# Side-chain replacements in an antibody Fv modelled against a CNKSR3-like protein

The target was the connector enhancer of kinase suppressor of ras 3-like protein from Camelidae.

Target sequence: MAQSFRLFQGDPTVTSSPTEVRAWIEELDYSFLVYGEKFERAEINGEKLHDITRQKLNELGIIRTDHQDIILKAVANIYKKNKVEQQAMQREDQCVRISK

Starting Fv, with VH and VL each numbered sequentially: VH: DVQLQESGPSLVKPSQTLSLTCSVTGDSIFNLRISWIRKFPGNRLEYMGYVNFLDKTGYNPSLKSRISITRDTSKNQYYLDLNSVTTEDTATYYCANFFGVYWGQGTLVTVSA VL: DIVLTQSPATLSVTPGNSVSLSCRASQSVGDYLHWYQQKSHESPRLLIKYGSTLESGIPSRFSGSGSGTDFTLSINSVETEDFGMYFCQQRRSENPTFGGGTKLEIK

All structures and effects came from comparing computationally predicted complexes, and none was measured.

1. The first variant combined VH F30L and N97L with VL D31L and E94F, and its predicted affinity was far lower than that of the starting design, the first incumbent. VH F30 had rested against target N77, K80 and K81, while VL D31 had formed a salt bridge with target R22, which leucine cannot do. No reliable complex emerged, leaving the cause unresolved.

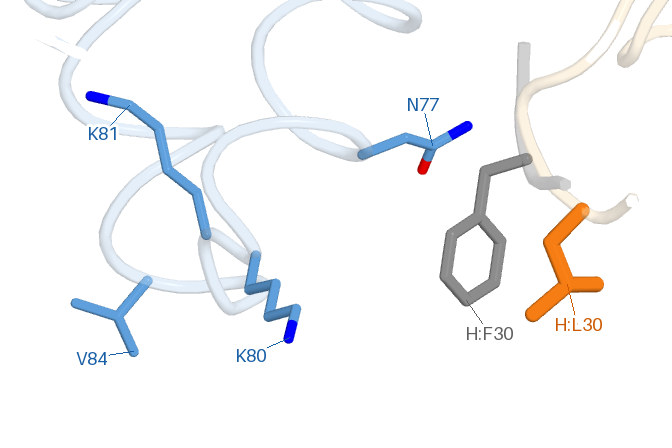
VH F30L beside target N77, K80, K81 and V84, with the old side chain gray, the new one orange and target residues blue. Here and below, any dashes link polar atoms that lie close in one sampled model; the description keeps to bonds found in a majority of the models.

2. VH F30E with VL Y50W was expected to hurt severely. VL Y50, in CDR-L2, had lain against target T19, R22 and E26 and hydrogen-bonded to E26. Tryptophan is bulkier and lacks that hydroxyl, while glutamate removed the ring at VH 30. The model could not place this variant with confidence.

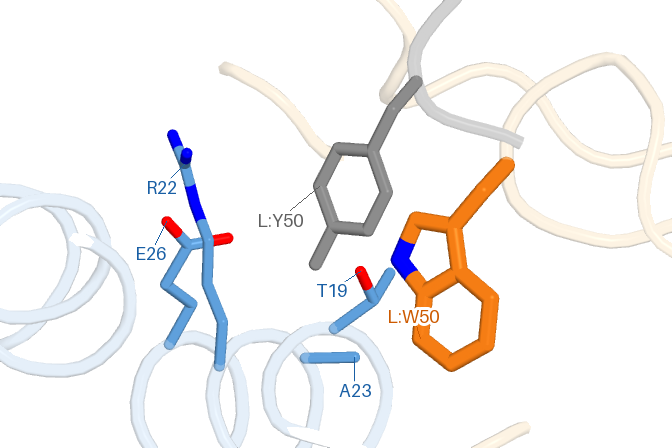
VL Y50W beside target T19, R22, A23 and E26.

3. With VH F30Y, L54A and F99D, predicted affinity fell steeply, again without a trustworthy structure. VH L54 had touched target I70, and VH F99 target A23. Shortening one and charging the other may have spoiled these nonpolar contacts.

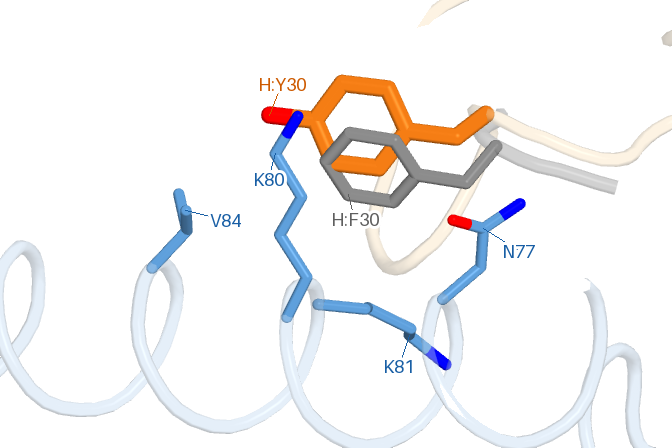
VH F30Y, overlaid on the incumbent's pose, near target N77, K80, K81 and V84.

4. VH R33T, N52L and L54G with VL Y32E gave much lower predicted affinity and no dependable pose. Leucine could not reproduce the hydrogen bond from VH N52 to the backbone of target L28. VL Y32 had hydrogen-bonded to target R22 and E26, and a glutamate there might have been repelled by E26.

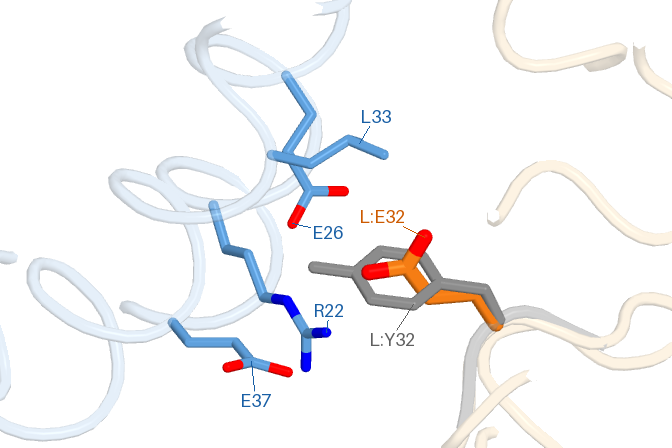
VL Y32E, overlaid on the incumbent's pose, near target R22, E26, L33 and E37.

5. Pairing VH F53S with VL R91K was expected to hurt. VH F53 had packed against target L28, whereas serine merely grazed target D11. The pose shifted, and VH N31 lost its hold on target A74 and N77. Since VL 91 remained marginal, the missing aromatic ring was the likelier cause.

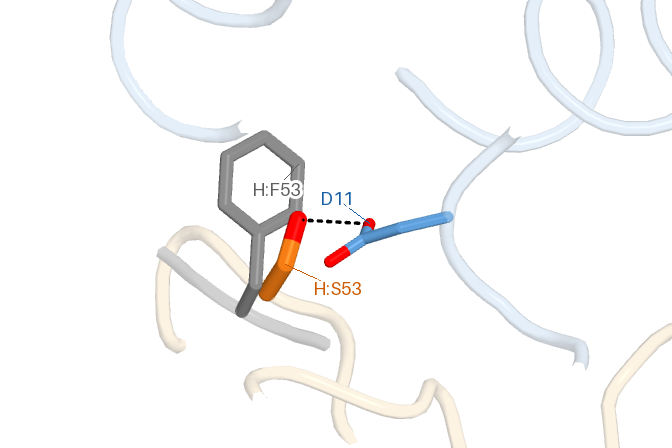
VH F53S near target D11, with the old binder overlaid on the new pose.

6. Predicted affinity was lower for VH F30I and L54I with VL Y50W. Of the target residues that VH F30 had covered, isoleucine kept only N77, although VH I54 added target K73. VL W50 found no stable contact, and the salt bridge from VL D31 to target R22 disappeared, suggesting a loosened light-chain grip.

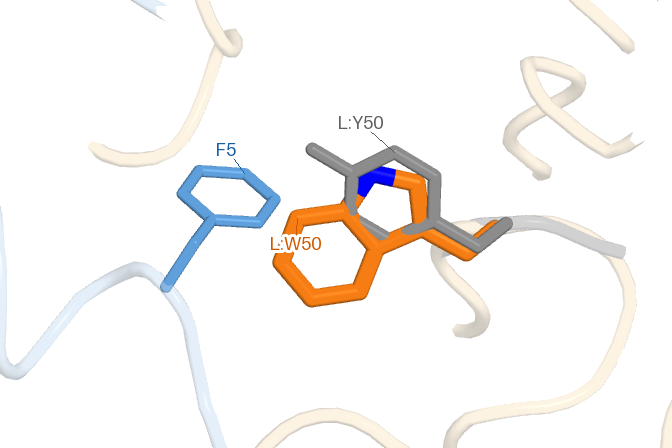
VL Y50W and target F5, with the old binder overlaid on the new pose.

7. VH D27N and VL Y50F together lowered predicted affinity sharply. VH D27 had only brushed target K81, so suspicion fell on the VL Y50 hydroxyl and its bond to target E26. Without a credible pose, this remained an inference.

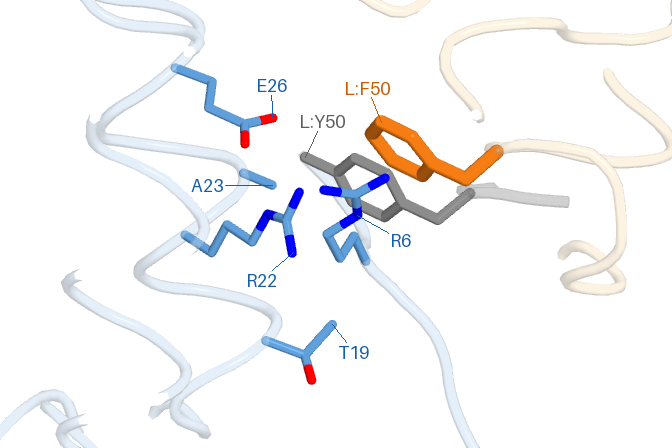
VL Y50F beside target R6, T19, R22, A23 and E26.

8. A variant carrying VH S28E and N31L with VL Y50F and S93E was expected to hurt greatly, and its placement was uncertain. Besides removing the same hydroxyl, it took away the amide through which VH N31 had hydrogen-bonded to target D11, N77 and the A74 backbone. VH S28 and VL S93 had been peripheral.

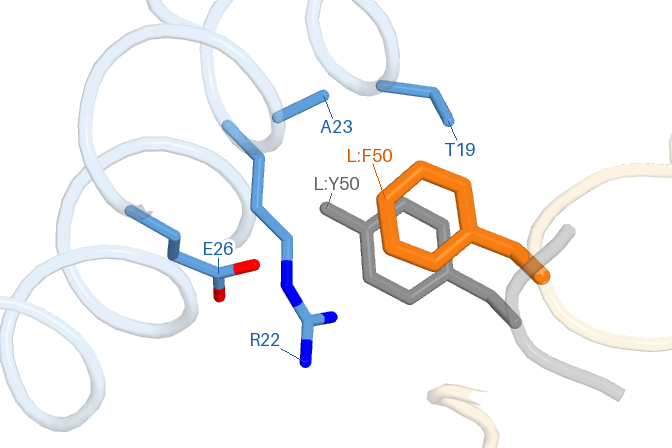
VL Y50F beside target T19, R22, A23 and E26.

9. VH F98Y with VL Y32H raised predicted affinity, and this variant became the incumbent. VH Y98 still lay against target E27, though without the earlier backbone hydrogen bond. VL H32 kept its packing on target L33 but gave up the tyrosine's hydrogen bonds. Meanwhile VL K49 reached target T19 and VL Y50 reached target A23. The smaller ring may have let CDR-L2 settle closer, but neither replacement was tested alone.

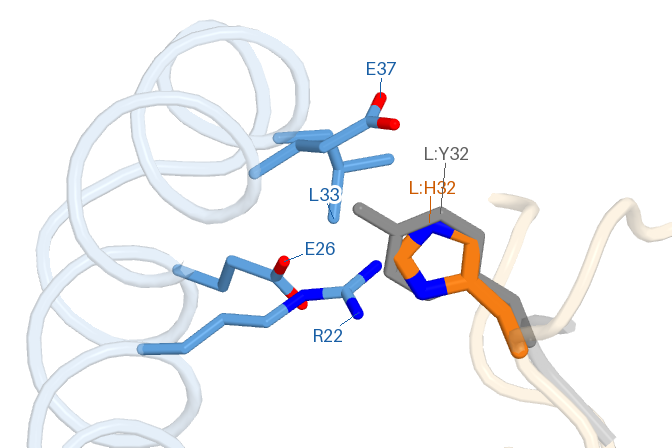
VL Y32H among target R22, E26, L33 and E37.

10. VH D27E, S28T and N97S with VL S93T left predicted affinity essentially unchanged, and the incumbent stayed. The longer VH E27 formed a salt bridge with target K81 but also approached the like-charged target E85. VH R33 gained a salt bridge to target E27, while VL R92 lost its backbone bond to target Y30. Gains and losses apparently cancelled.

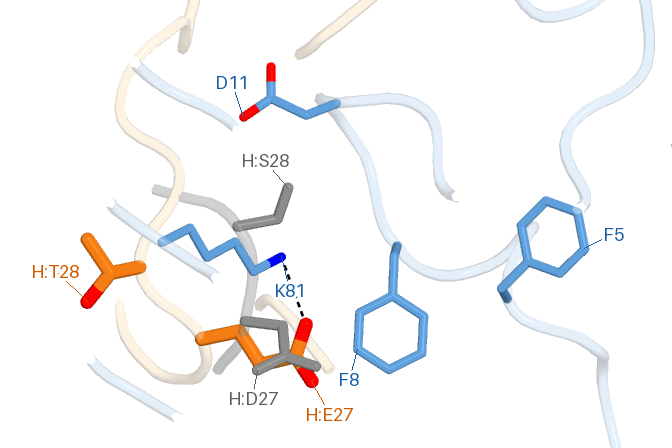
VH D27E and S28T near target F5, F8, D11 and K81.

11. Predicted affinity was far lower with VH N52P and VL Y50D, and no convincing complex formed. Proline could not donate a hydrogen bond to the target L28 backbone. Aspartate would have put a negative charge near target E26, where the tyrosine had supplied a ring and a donor.

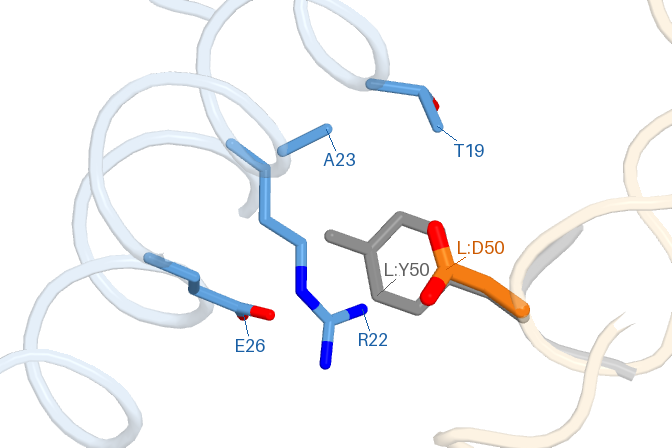
VL Y50D, overlaid on the incumbent's pose, near target T19, R22, A23 and E26.

12. VH S28N and N52Y with VL D31N were expected to hurt badly. VH S28 had sat against target D11, a bulky ring now displaced the VH N52 amide, and VL 31 lost the charge that paired with target R22. The pose was too uncertain to separate these effects.

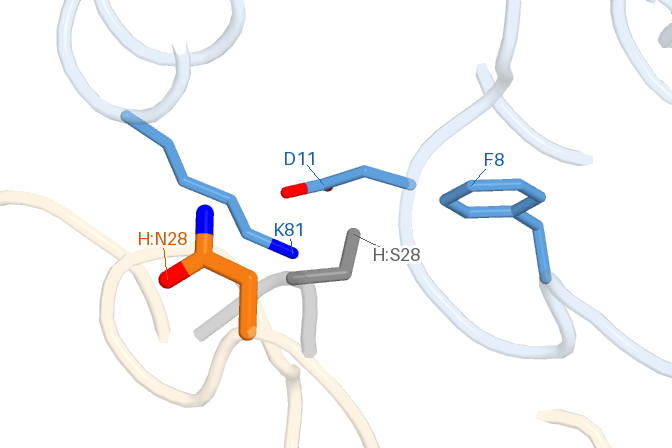
VH S28N near target F8, D11 and K81.

13. The combination of VH N31W, L32R and V101T with VL P96A was expected to help, and it took over as incumbent. In CDR-H1, W31 exchanged the asparagine's hydrogen bonds for broad packing across target K73, A74 and N77. VH L32 had made no steady contact, but arginine lay against target G10 and formed salt bridges with target D11 and E27. The other two replacements made little or no contact, so this pair probably supplied the gain, even as VH F30 withdrew from target N77 and K80.

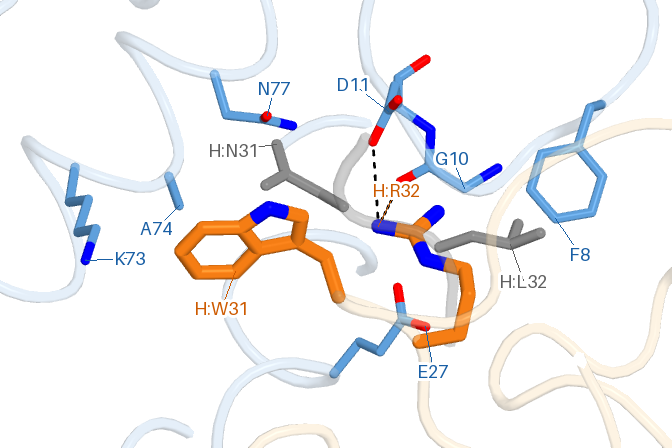
VH N31W and L32R among target F8, G10, D11, E27, K73, A74 and N77.

14. VH F99L with VL D31S and K49A gave higher predicted affinity, and all three passed into the new incumbent. VH F99 had touched target G10, A23, W24 and E27; leucine kept only A23, while VH R32 gained packing on target E27. VL S31 hydrogen-bonded to target R22, giving up the salt bridge but also a like-charge approach to target E40. VL A49 no longer reached target T19. Relief of crowding or repulsion was plausible, but the contacts did not clearly explain the gain.

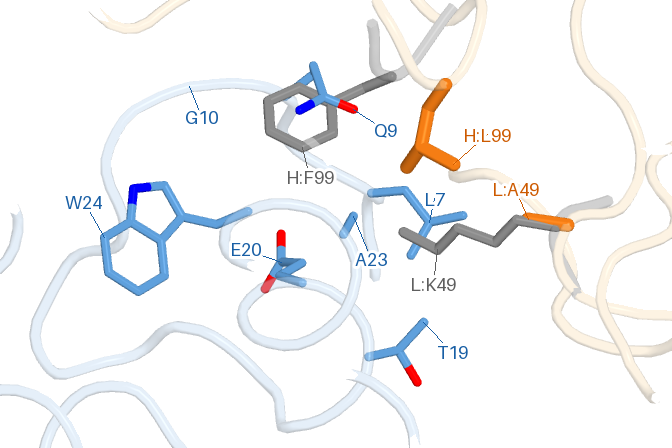
VH F99L and VL K49A near target L7, Q9, G10, T19, E20, A23 and W24.

15. VH N52Y and Y98S with VL Y50F and E94K produced a large drop in predicted affinity. VH Y52 packed against target L28, D29 and Y30 but lost the asparagine's hydrogen bonds to L28 and D29. VL F50 kept the tyrosine's packing, yet neither it nor VH S98 retained the hydrogen bond to target E26. VH R32 also parted from target E27, while VL 94 stayed on target Y30. Packing apparently could not make up for the lost polar contacts.

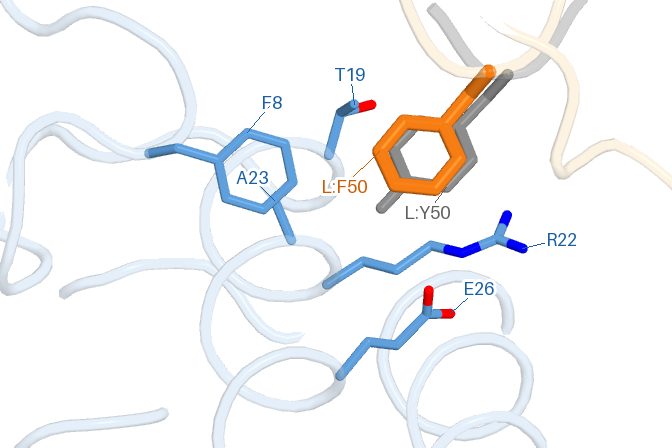
VL Y50F beside target F8, T19, R22, A23 and E26.

16. VH R33Q and G58H with VL S31D and E55N were expected to make little difference, and the incumbent was retained. VH Q33 preserved the backbone hydrogen bond to target E27, and VH 58 stayed clear of the target. VL D31 restored both the salt bridge to target R22 and the unfavorable approach to E40, while VL N55 lost the glutamate's bond to the target L7 backbone. The neutral result cautioned against crediting VL S31 alone for the earlier gain.

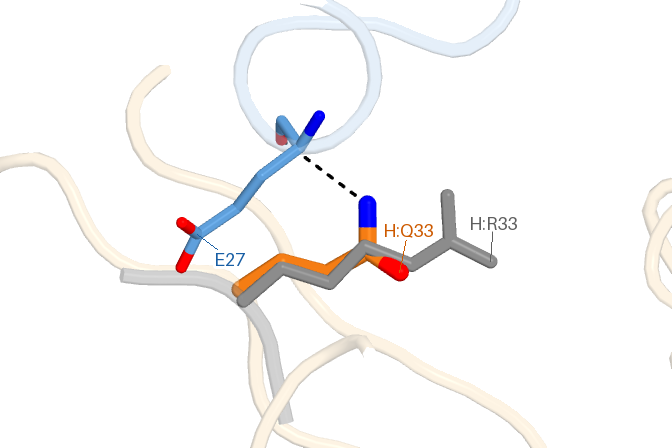
VH R33Q beside target E27.

17. For VL Y50A with E94P, predicted affinity was much lower and the pose unreliable. Alanine removed both the ring that had covered target T19 and R22 and the hydroxyl that had bonded to E26. Proline may also have distorted CDR-L3, where VL E94 had rested on target Y30.

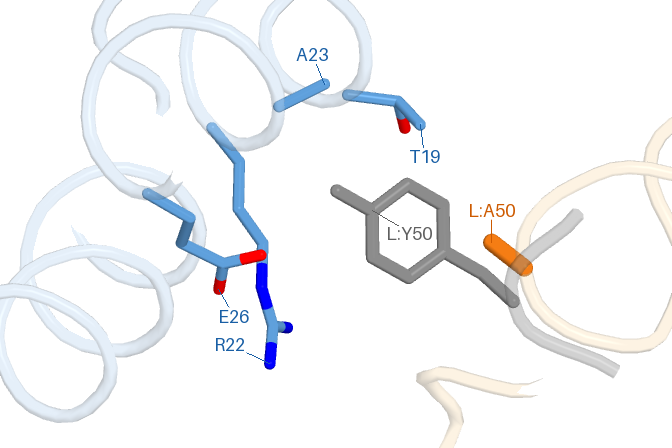
VL Y50A beside target T19, R22, A23 and E26.

The best design was variant 14, which had accumulated VH N31W, L32R, F98Y, F99L and V101T and VL D31S, Y32H, K49A and P96A. Its interface was modelled with confidence, and its predicted affinity was far higher than at the start.

Final sequence: VH: DVQLQESGPSLVKPSQTLSLTCSVTGDSIFWRRISWIRKFPGNRLEYMGYVNFLDKTGYNPSLKSRISITRDTSKNQYYLDLNSVTTEDTATYYCANYLGTYWGQGTLVTVSA VL: DIVLTQSPATLSVTPGNSVSLSCRASQSVGSHLHWYQQKSHESPRLLIAYGSTLESGIPSRFSGSGSGTDFTLSINSVETEDFGMYFCQQRRSENATFGGGTKLEIK

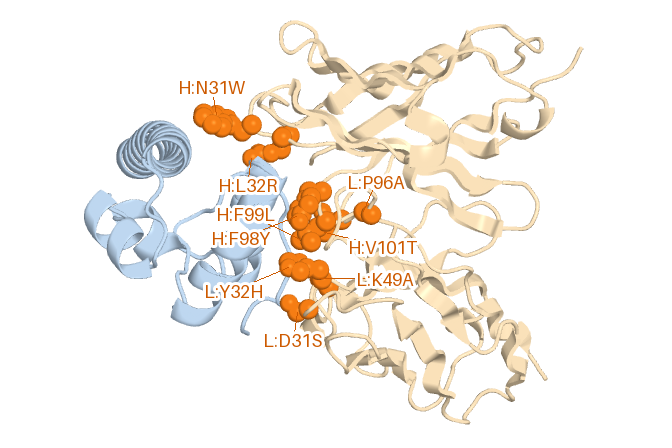
The final complex, with the target pale blue, the binder pale orange and side chains that differ from the start as orange spheres.

Overall, the predictions favored a binder that engaged the target helix from T19 to Y30 with both rings and hydrogen-bond donors. Target E26 was met by the tyrosines at VL 50 and VH 98, and target L28 and D29 by a small amide at VH 52, with VH K56 pairing with D29. Every variant that replaced VL Y50 or VH N52 had lower predicted affinity, although always alongside other replacements.

The model also favored arginine at VH 32 between target D11 and E27, tryptophan at VH 31 over target K73, A74 and N77, and phenylalanine at VH 53 against target L28 and I70. Moderate side chains sufficed at VH 99, where leucine met target A23, and at VL 32, where histidine met target L33 and E37. Serine or aspartate at VL 31 could serve target R22. The predictions argued against acidic replacements near target E26 or A23, against shrinking VH F53, and against trading the hydrogen bonds of VL Y50 and VH N52 for packing alone.